# Mutating a minibinder against an IS200/IS605 family transposase

The target was a bacterial IS200/IS605 family transposase.

Target sequence: MSEYRRSAHTLYSLHYHFVCITKYRKPVLRGDVATEVRDLVREICRTQDIEILKWHVRLDHVHLLLSVPPHLAPSRVMQAIKGKTSHHLLMDRRKLREAFWGRHLWARGYFVSTSGNVTDDVIAEYIRLQGQDDEQFRVSD

Starting binder sequence: DIELTIKRSDGTITIKVKGGNFAIWYVYDLNDDDEEDEEEIEKELKKQAKILKKIMKKLAKKQ

This is the structural model for those sequences.
Amino acid sequence: MSEYRRSAHTLYSLHYHFVCITKYRKPVLRGDVATEVRDLVREICRTQDIEILKWHVRLDHVHLLLSVPPHLAPSRVMQAIKGKTSHHLLMDRRKLREAFWGRHLWARGYFVSTSGNVTDDVIAEYIRLQGQDDEQFRVSD
Amino acid sequence: DIELTIKRSDGTITIKVKGGNFAIWYVYDLNDDDEEDEEEIEKELKKQAKILKKIMKKLAKKQ
């Protein structure tokens, strides 16, 4: 059951599933790296009145279920999360910086859905398909 | 029926796929230091569109 915010007789908040993947699917989100990702996401969400309903930090991806206030575009939320985590994690961690050529922690794109049926197995399939050779998409049409 | 749309806005390209009661998006970030050319971007977007269609089919089957 979702909790909704009200303003001026209007029901506003939406729940978003977001999935971002580390660039090259490098399995770097462990130990203190994972802890800092979690801490940064908490801080960003707290300062913007975003509620974290559920989340998973895996070695090569993050799944967030967020309740986002109506004045915030989902793209702005993810821009802030991806940008600040990439910047802070790469700034103080030489081995991490070397693994990503000093540029970006996250793959350029991310998945979004407001559907309640985005379960762990749907996310696992999405992640699996990101690593798939595109040979099956050639000339078969 | 699965419907796909592609929209460019606010420094992003969004692929949206709708089917039944579900909608899913892939948001591709066009940042200030983007060195990828349009051909590489198009190839990536075609790949992601196919992935989203497969995910939409999986979501529909879970009904």

All structures and effects described here were predicted, and none was measured.

1. For Y26->N/Y28->S/L59->M, the predicted effect on binding was strongly unfavorable. On the binder's third strand, N26 still touched target Y110 but lost the tyrosine's hydrogen bond and packing with target G109, while S28 let go of target R108. In the helix, M59 added a backbone hydrogen bond to target N117. The binder shifted position, perhaps because two broad aromatic side chains had become small ones.

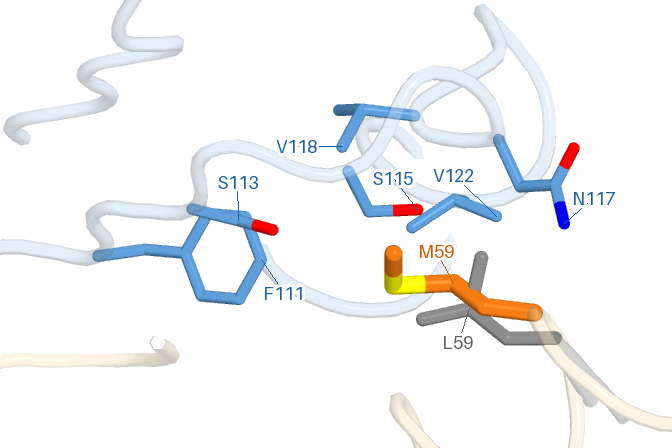
L59->M near target F111, N117 and V122, with the old side chain gray, the new one orange and target residues blue. Throughout, dashed lines are the polar contacts of just the one model drawn; the text follows the consensus of the predictions, so the two can differ.

2. In the model, D29->Y/K50->V/Q63->F rendered the binder less sticky toward the target. Y29 reached target S75, Q79 and Y110, while V50 and F63 lay against target F137 and N117, respectively. However, position 29 lost its backbone pairing with target R108, which may have mattered more than the added packing.

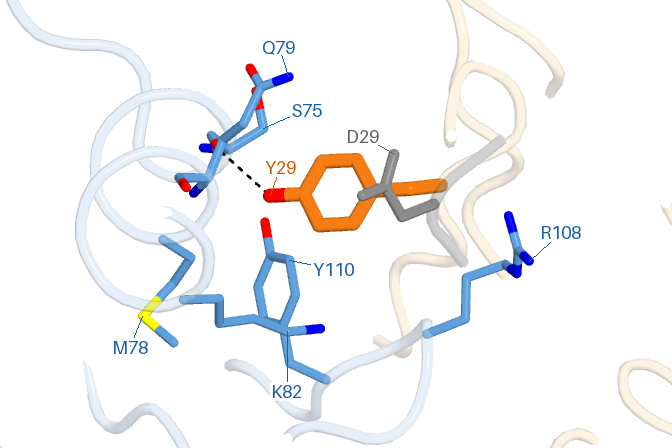
D29->Y with target S75, Q79, R108 and Y110.

3. The computed consequence of K47->E/I51->D/I55->V for complex formation was a large loss. The two helix isoleucines had together covered target E125, Y126, L129 and Q130; D51 retained only L129, and V55 only Y126. E47 also lost the hydrogen bond to the backbone of target Q130. Shrinking this nonpolar surface and placing a charge in it probably weakened the helix's hold.

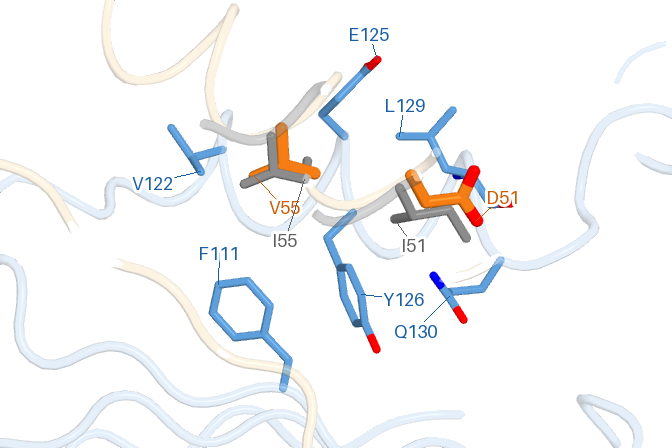
I55->V and I51->D with target E125, Y126, L129 and Q130.

4. I51->M/Q63->N left the design a much weaker binder in the prediction. No reliable arrangement of the complex emerged, so new contacts could not be assigned. The terminal Q63 had only grazed target N117, whereas I51 had nestled against target Y126, L129 and Q130. This suggested that position 51 needed isoleucine's branched shape as well as its hydrophobicity.

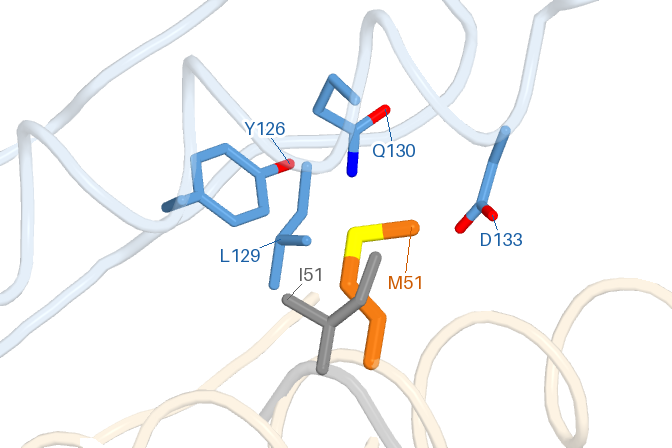
I51->M with target Y126, L129 and Q130.

5. Bearing I24->E/Y26->W/K58->R, the binder was predicted to bind the target less strongly. E24 gave up the packing against target F111 and S113, an aromatic neighborhood that generally suits a carboxylate poorly. W26 kept target Y110 but lost G109, and R58 kept target V122 but lost E125 and the salt bridge to D121. Any of these could have contributed.

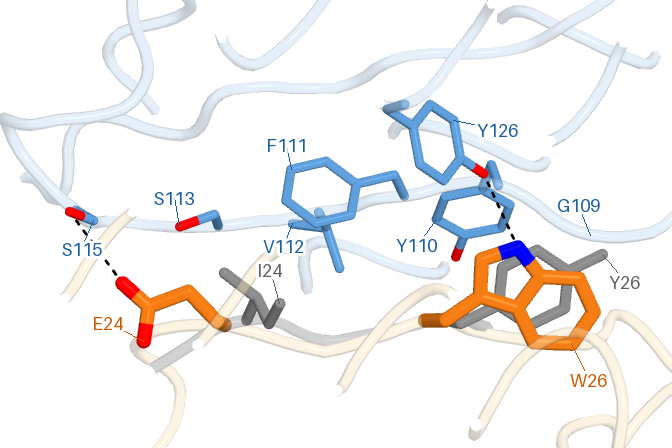
Y26->W and I24->E with target G109, Y110, F111 and S113.

6. The modelled effect of Y28->F/D33->S/K54->R on binding was essentially null. F28 rested on target R108 without the tyrosine's hydrogen bond, suggesting that the hydroxyl was dispensable. S33 remained at the fringe, near target H104. R54 kept target L129 and added F137, but approached the like charge of target R128. The parent sequence was retained.

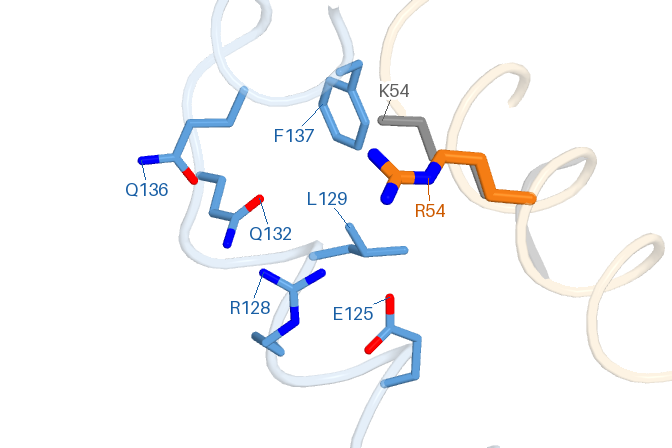
K54->R with target R128, L129 and F137.

7. A23->F/L52->E rendered the binder far less sticky in the prediction, and no dependable complex was obtained. A23 had hydrogen-bonded to target S113 through its backbone, and L52 had leaned on target F111. A bulky ring might have crowded the strand, or a charge might have spoiled the hydrophobic contact.

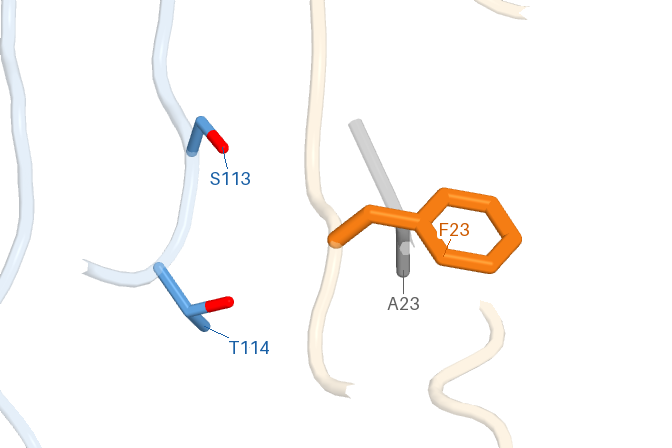
A23->F with target S113 and T114.

8. For complex formation, I6->V/K61->A made no appreciable computed difference. Neither position, one in the first strand and one in the helix, engaged the target steadily before or after. Binder K62 lost its packing on target V122, at little apparent cost.

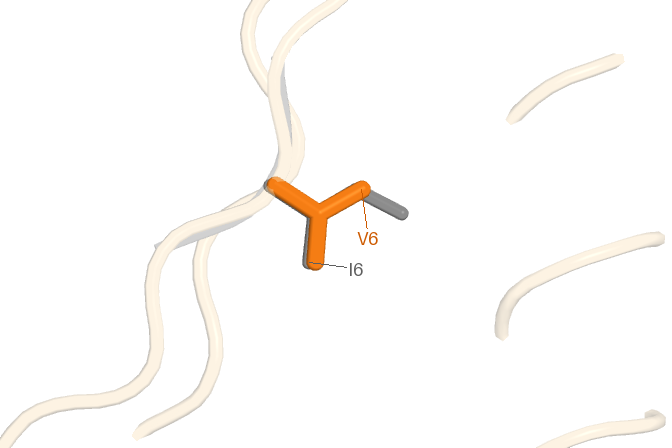
I6->V, with no target residue near enough to be drawn.

9. N31->Y/E36->V was expected to leave a much weaker binder. The complex could not be modelled with confidence. In the binder's loop, N31 had had no lasting target contact, but E36 had formed a salt bridge with target R108. Valine cannot supply that charge, although the new tyrosine might also have disturbed the loop.

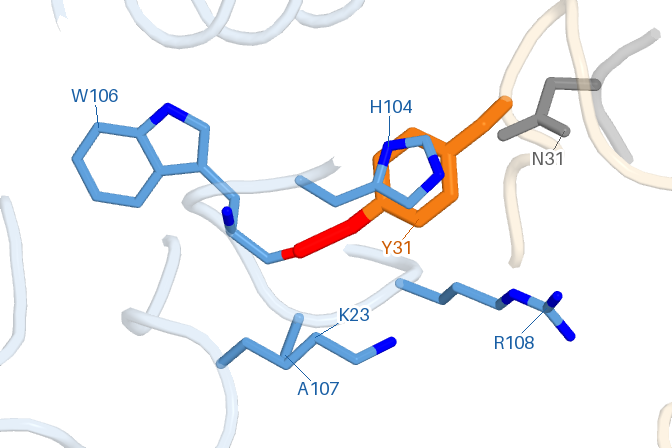
N31->Y with target K23, H104, W106 and R108.

10. Bearing W25->E/L59->I/K62->Q, the binder was predicted to bind the target more strongly. E25 preserved the backbone pairing and packing with target V112 while releasing S113 and T114, so the large indole appeared unnecessary. I59 kept target V122 but left N117, and Q62 hydrogen-bonded to target T119. Binder positions 58 and 62 both lost their salt bridges to target D121. These contacts did not readily explain the gain. This triple mutant became the parent sequence.

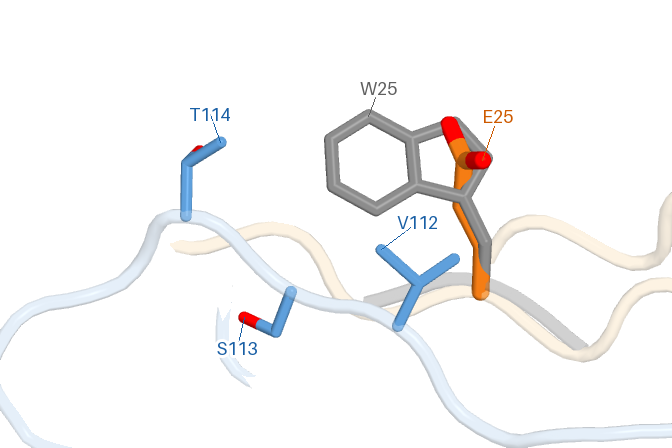
W25->E with target V112, S113 and T114.

11. For Q48->E/I55->V, the predicted effect on binding was strongly unfavorable. Position 48 exchanged its hydrogen bond to target Q130 for one to Y126. V55 touched target V122, E125 and Y126 but no longer L129, and binder Q62 lost target T119. As in step 3, the shorter valine seemed unable to span the patch, although it was again accompanied by another change.

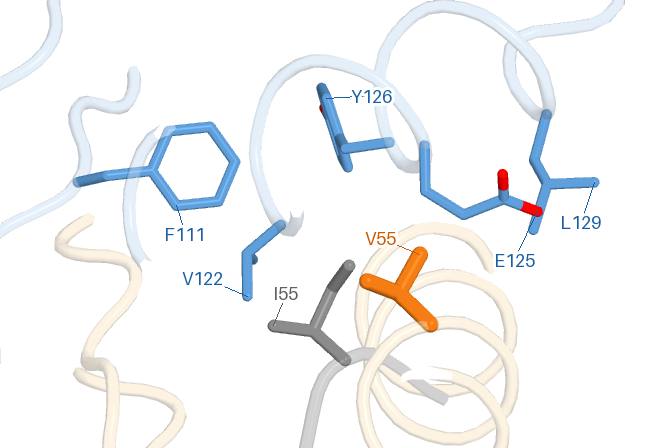
I55->V with target V122, E125, Y126 and L129.

12. In the model, I41->D/K47->V rendered the binder about as sticky as before. D41 gained a salt bridge with target R108, while V47 lost the lysine's contacts with target Q130 and D133. Either these helix changes offset each other or both mattered little, and neither was kept.

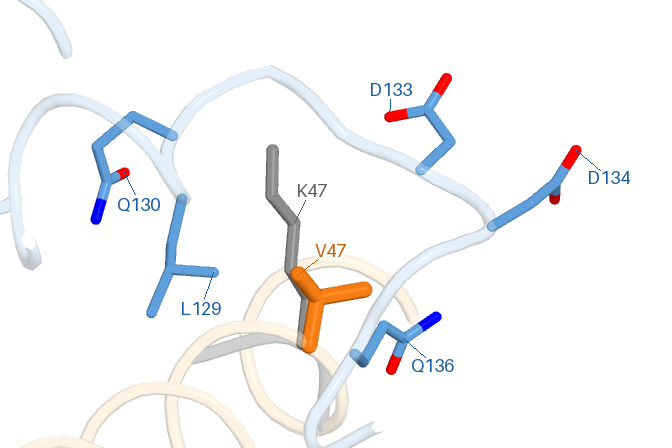
K47->V with target L129, Q130 and D133.

13. K43->A/K58->M had no clear computed consequence for complex formation. Position 43 remained free of steady target contacts. M58 lay along target D121, V122 and E125 just as lysine had, suggesting that a long, flexible chain sufficed without a charge. Hydrogen bonds from binder D29 to target R108 and binder Q62 to target T119 were lost, and the parent sequence stayed unchanged.

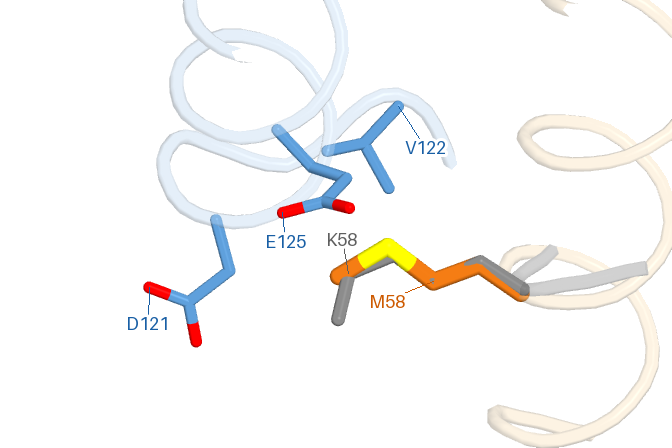
K58->M with target D121, V122 and E125.

14. Y26->E/V27->D/E35->L left a design predicted to be a much weaker binder. The binder moved, and its backbone pairing with target Y110 and R108 came undone. E26 found target Q130, but D27 only brushed target R108 and G109, and L35 lost a salt bridge to target K23. Adjacent carboxylates probably suited the aromatic surface poorly, and aspartate is also a poor strand former.

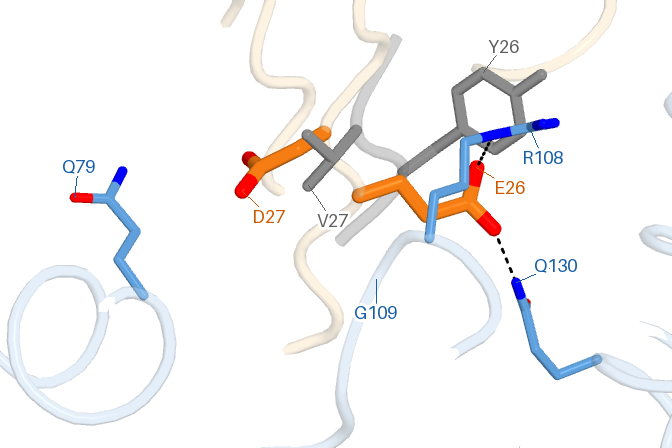
Y26->E and V27->D with target Q79, R108, G109 and Q130, the old binder overlaid on the new pose.

15. Bearing F22->Y/D29->N, the binder was expected to bind with about unchanged strength. Y22 kept target N117 but lost S115. N29 preserved the backbone hydrogen bonds to target R108, which need no side-chain charge. Neither mutation was carried forward.

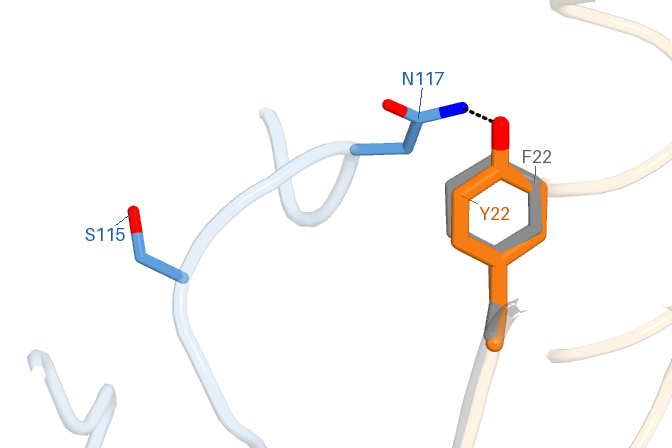
F22->Y with target S115 and N117.

16. The modelled effect of E25->L/L30->Q/D34->V on binding was strongly unfavorable. L25 held target V112 as glutamate had, and position 30 stayed marginal. V34, however, lost the salt bridge to target R103, and binder D29 lost its backbone pairing with target R108. Removing an acid from the loop facing these arginines was a plausible cause.

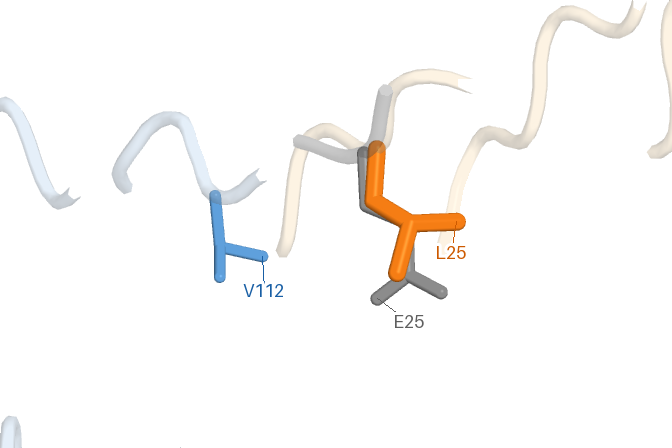
E25->L with target V112.

17. In the prediction, F22->N/D29->E rendered the binder stickier toward the target. At one end of the strand, N22 hydrogen-bonded to target S115 and N117, polar residues that phenylalanine had merely rested against. At the other, the longer E29 formed a salt bridge with target K82 and touched Y110 while keeping the backbone pairing with R108. Either or both could have produced the gain, and both entered the parent sequence.

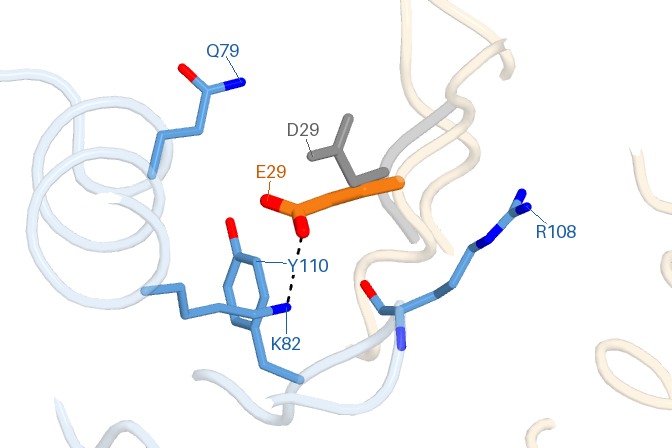
D29->E with target Q79, K82, R108 and Y110.

18. The computed consequence of V27->D/I51->Q for complex formation was a large loss. No trustworthy complex was found. V27 had paired with and packed against target Y110, and I51 had covered target Y126, L129 and Q130. Making both polar probably undermined the strand and helix contacts together.

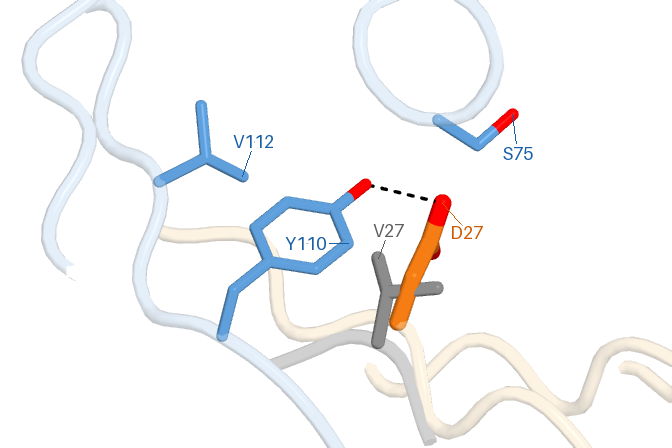
V27->D with target S75, Y110 and V112.

The best design was that of step 17. It carried F22->N/W25->E/D29->E/L59->I/K62->Q, had a confidently modelled interface and was predicted to bind better than the starting sequence.

Final binder sequence: DIELTIKRSDGTITIKVKGGNNAIEYVYELNDDDEEDEEEIEKELKKQAKILKKIMKKIAKQQ

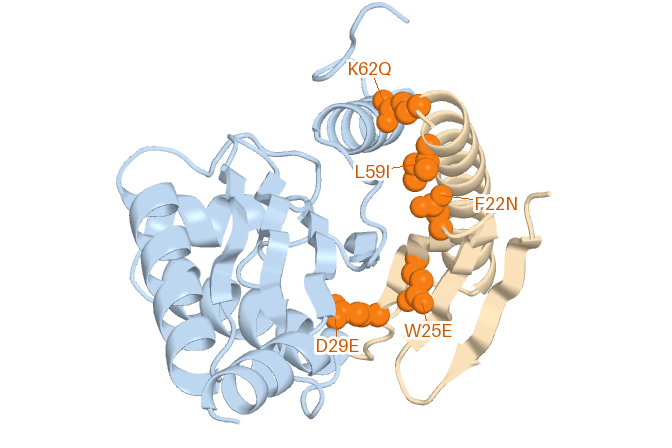
The final complex, with the target pale blue, the binder pale orange and side chains differing from the start as orange spheres.

Because mutations came in groups, preferences at single positions remained inferences. The predictions favored a binder strand whose backbone paired with target V112, Y110 and R108 through positions 25, 27 and 29. Hydrophobic or aromatic side chains suited binder positions 24, 26, 27 and 28, while position 25 did without a large ring. The best design flanked these with N22, a hydrogen-bonding partner for target S115 and N117, and E29, an acid long enough to reach target K82.

On the binder's helix, the predictions favored I51 and I55 against target Y126 and L129, and L52 against target F111, with Q48 and Q62 supplying hydrogen bonds. In its loop, they favored the acids D34 and E36 facing target R103 and R108. The changes to avoid were those that accompanied predicted losses: replacing binder Y26 or I51, shortening I55, putting acids at 24, 27 or 52, adding bulk at 23, and swapping D34 or E36 for valine.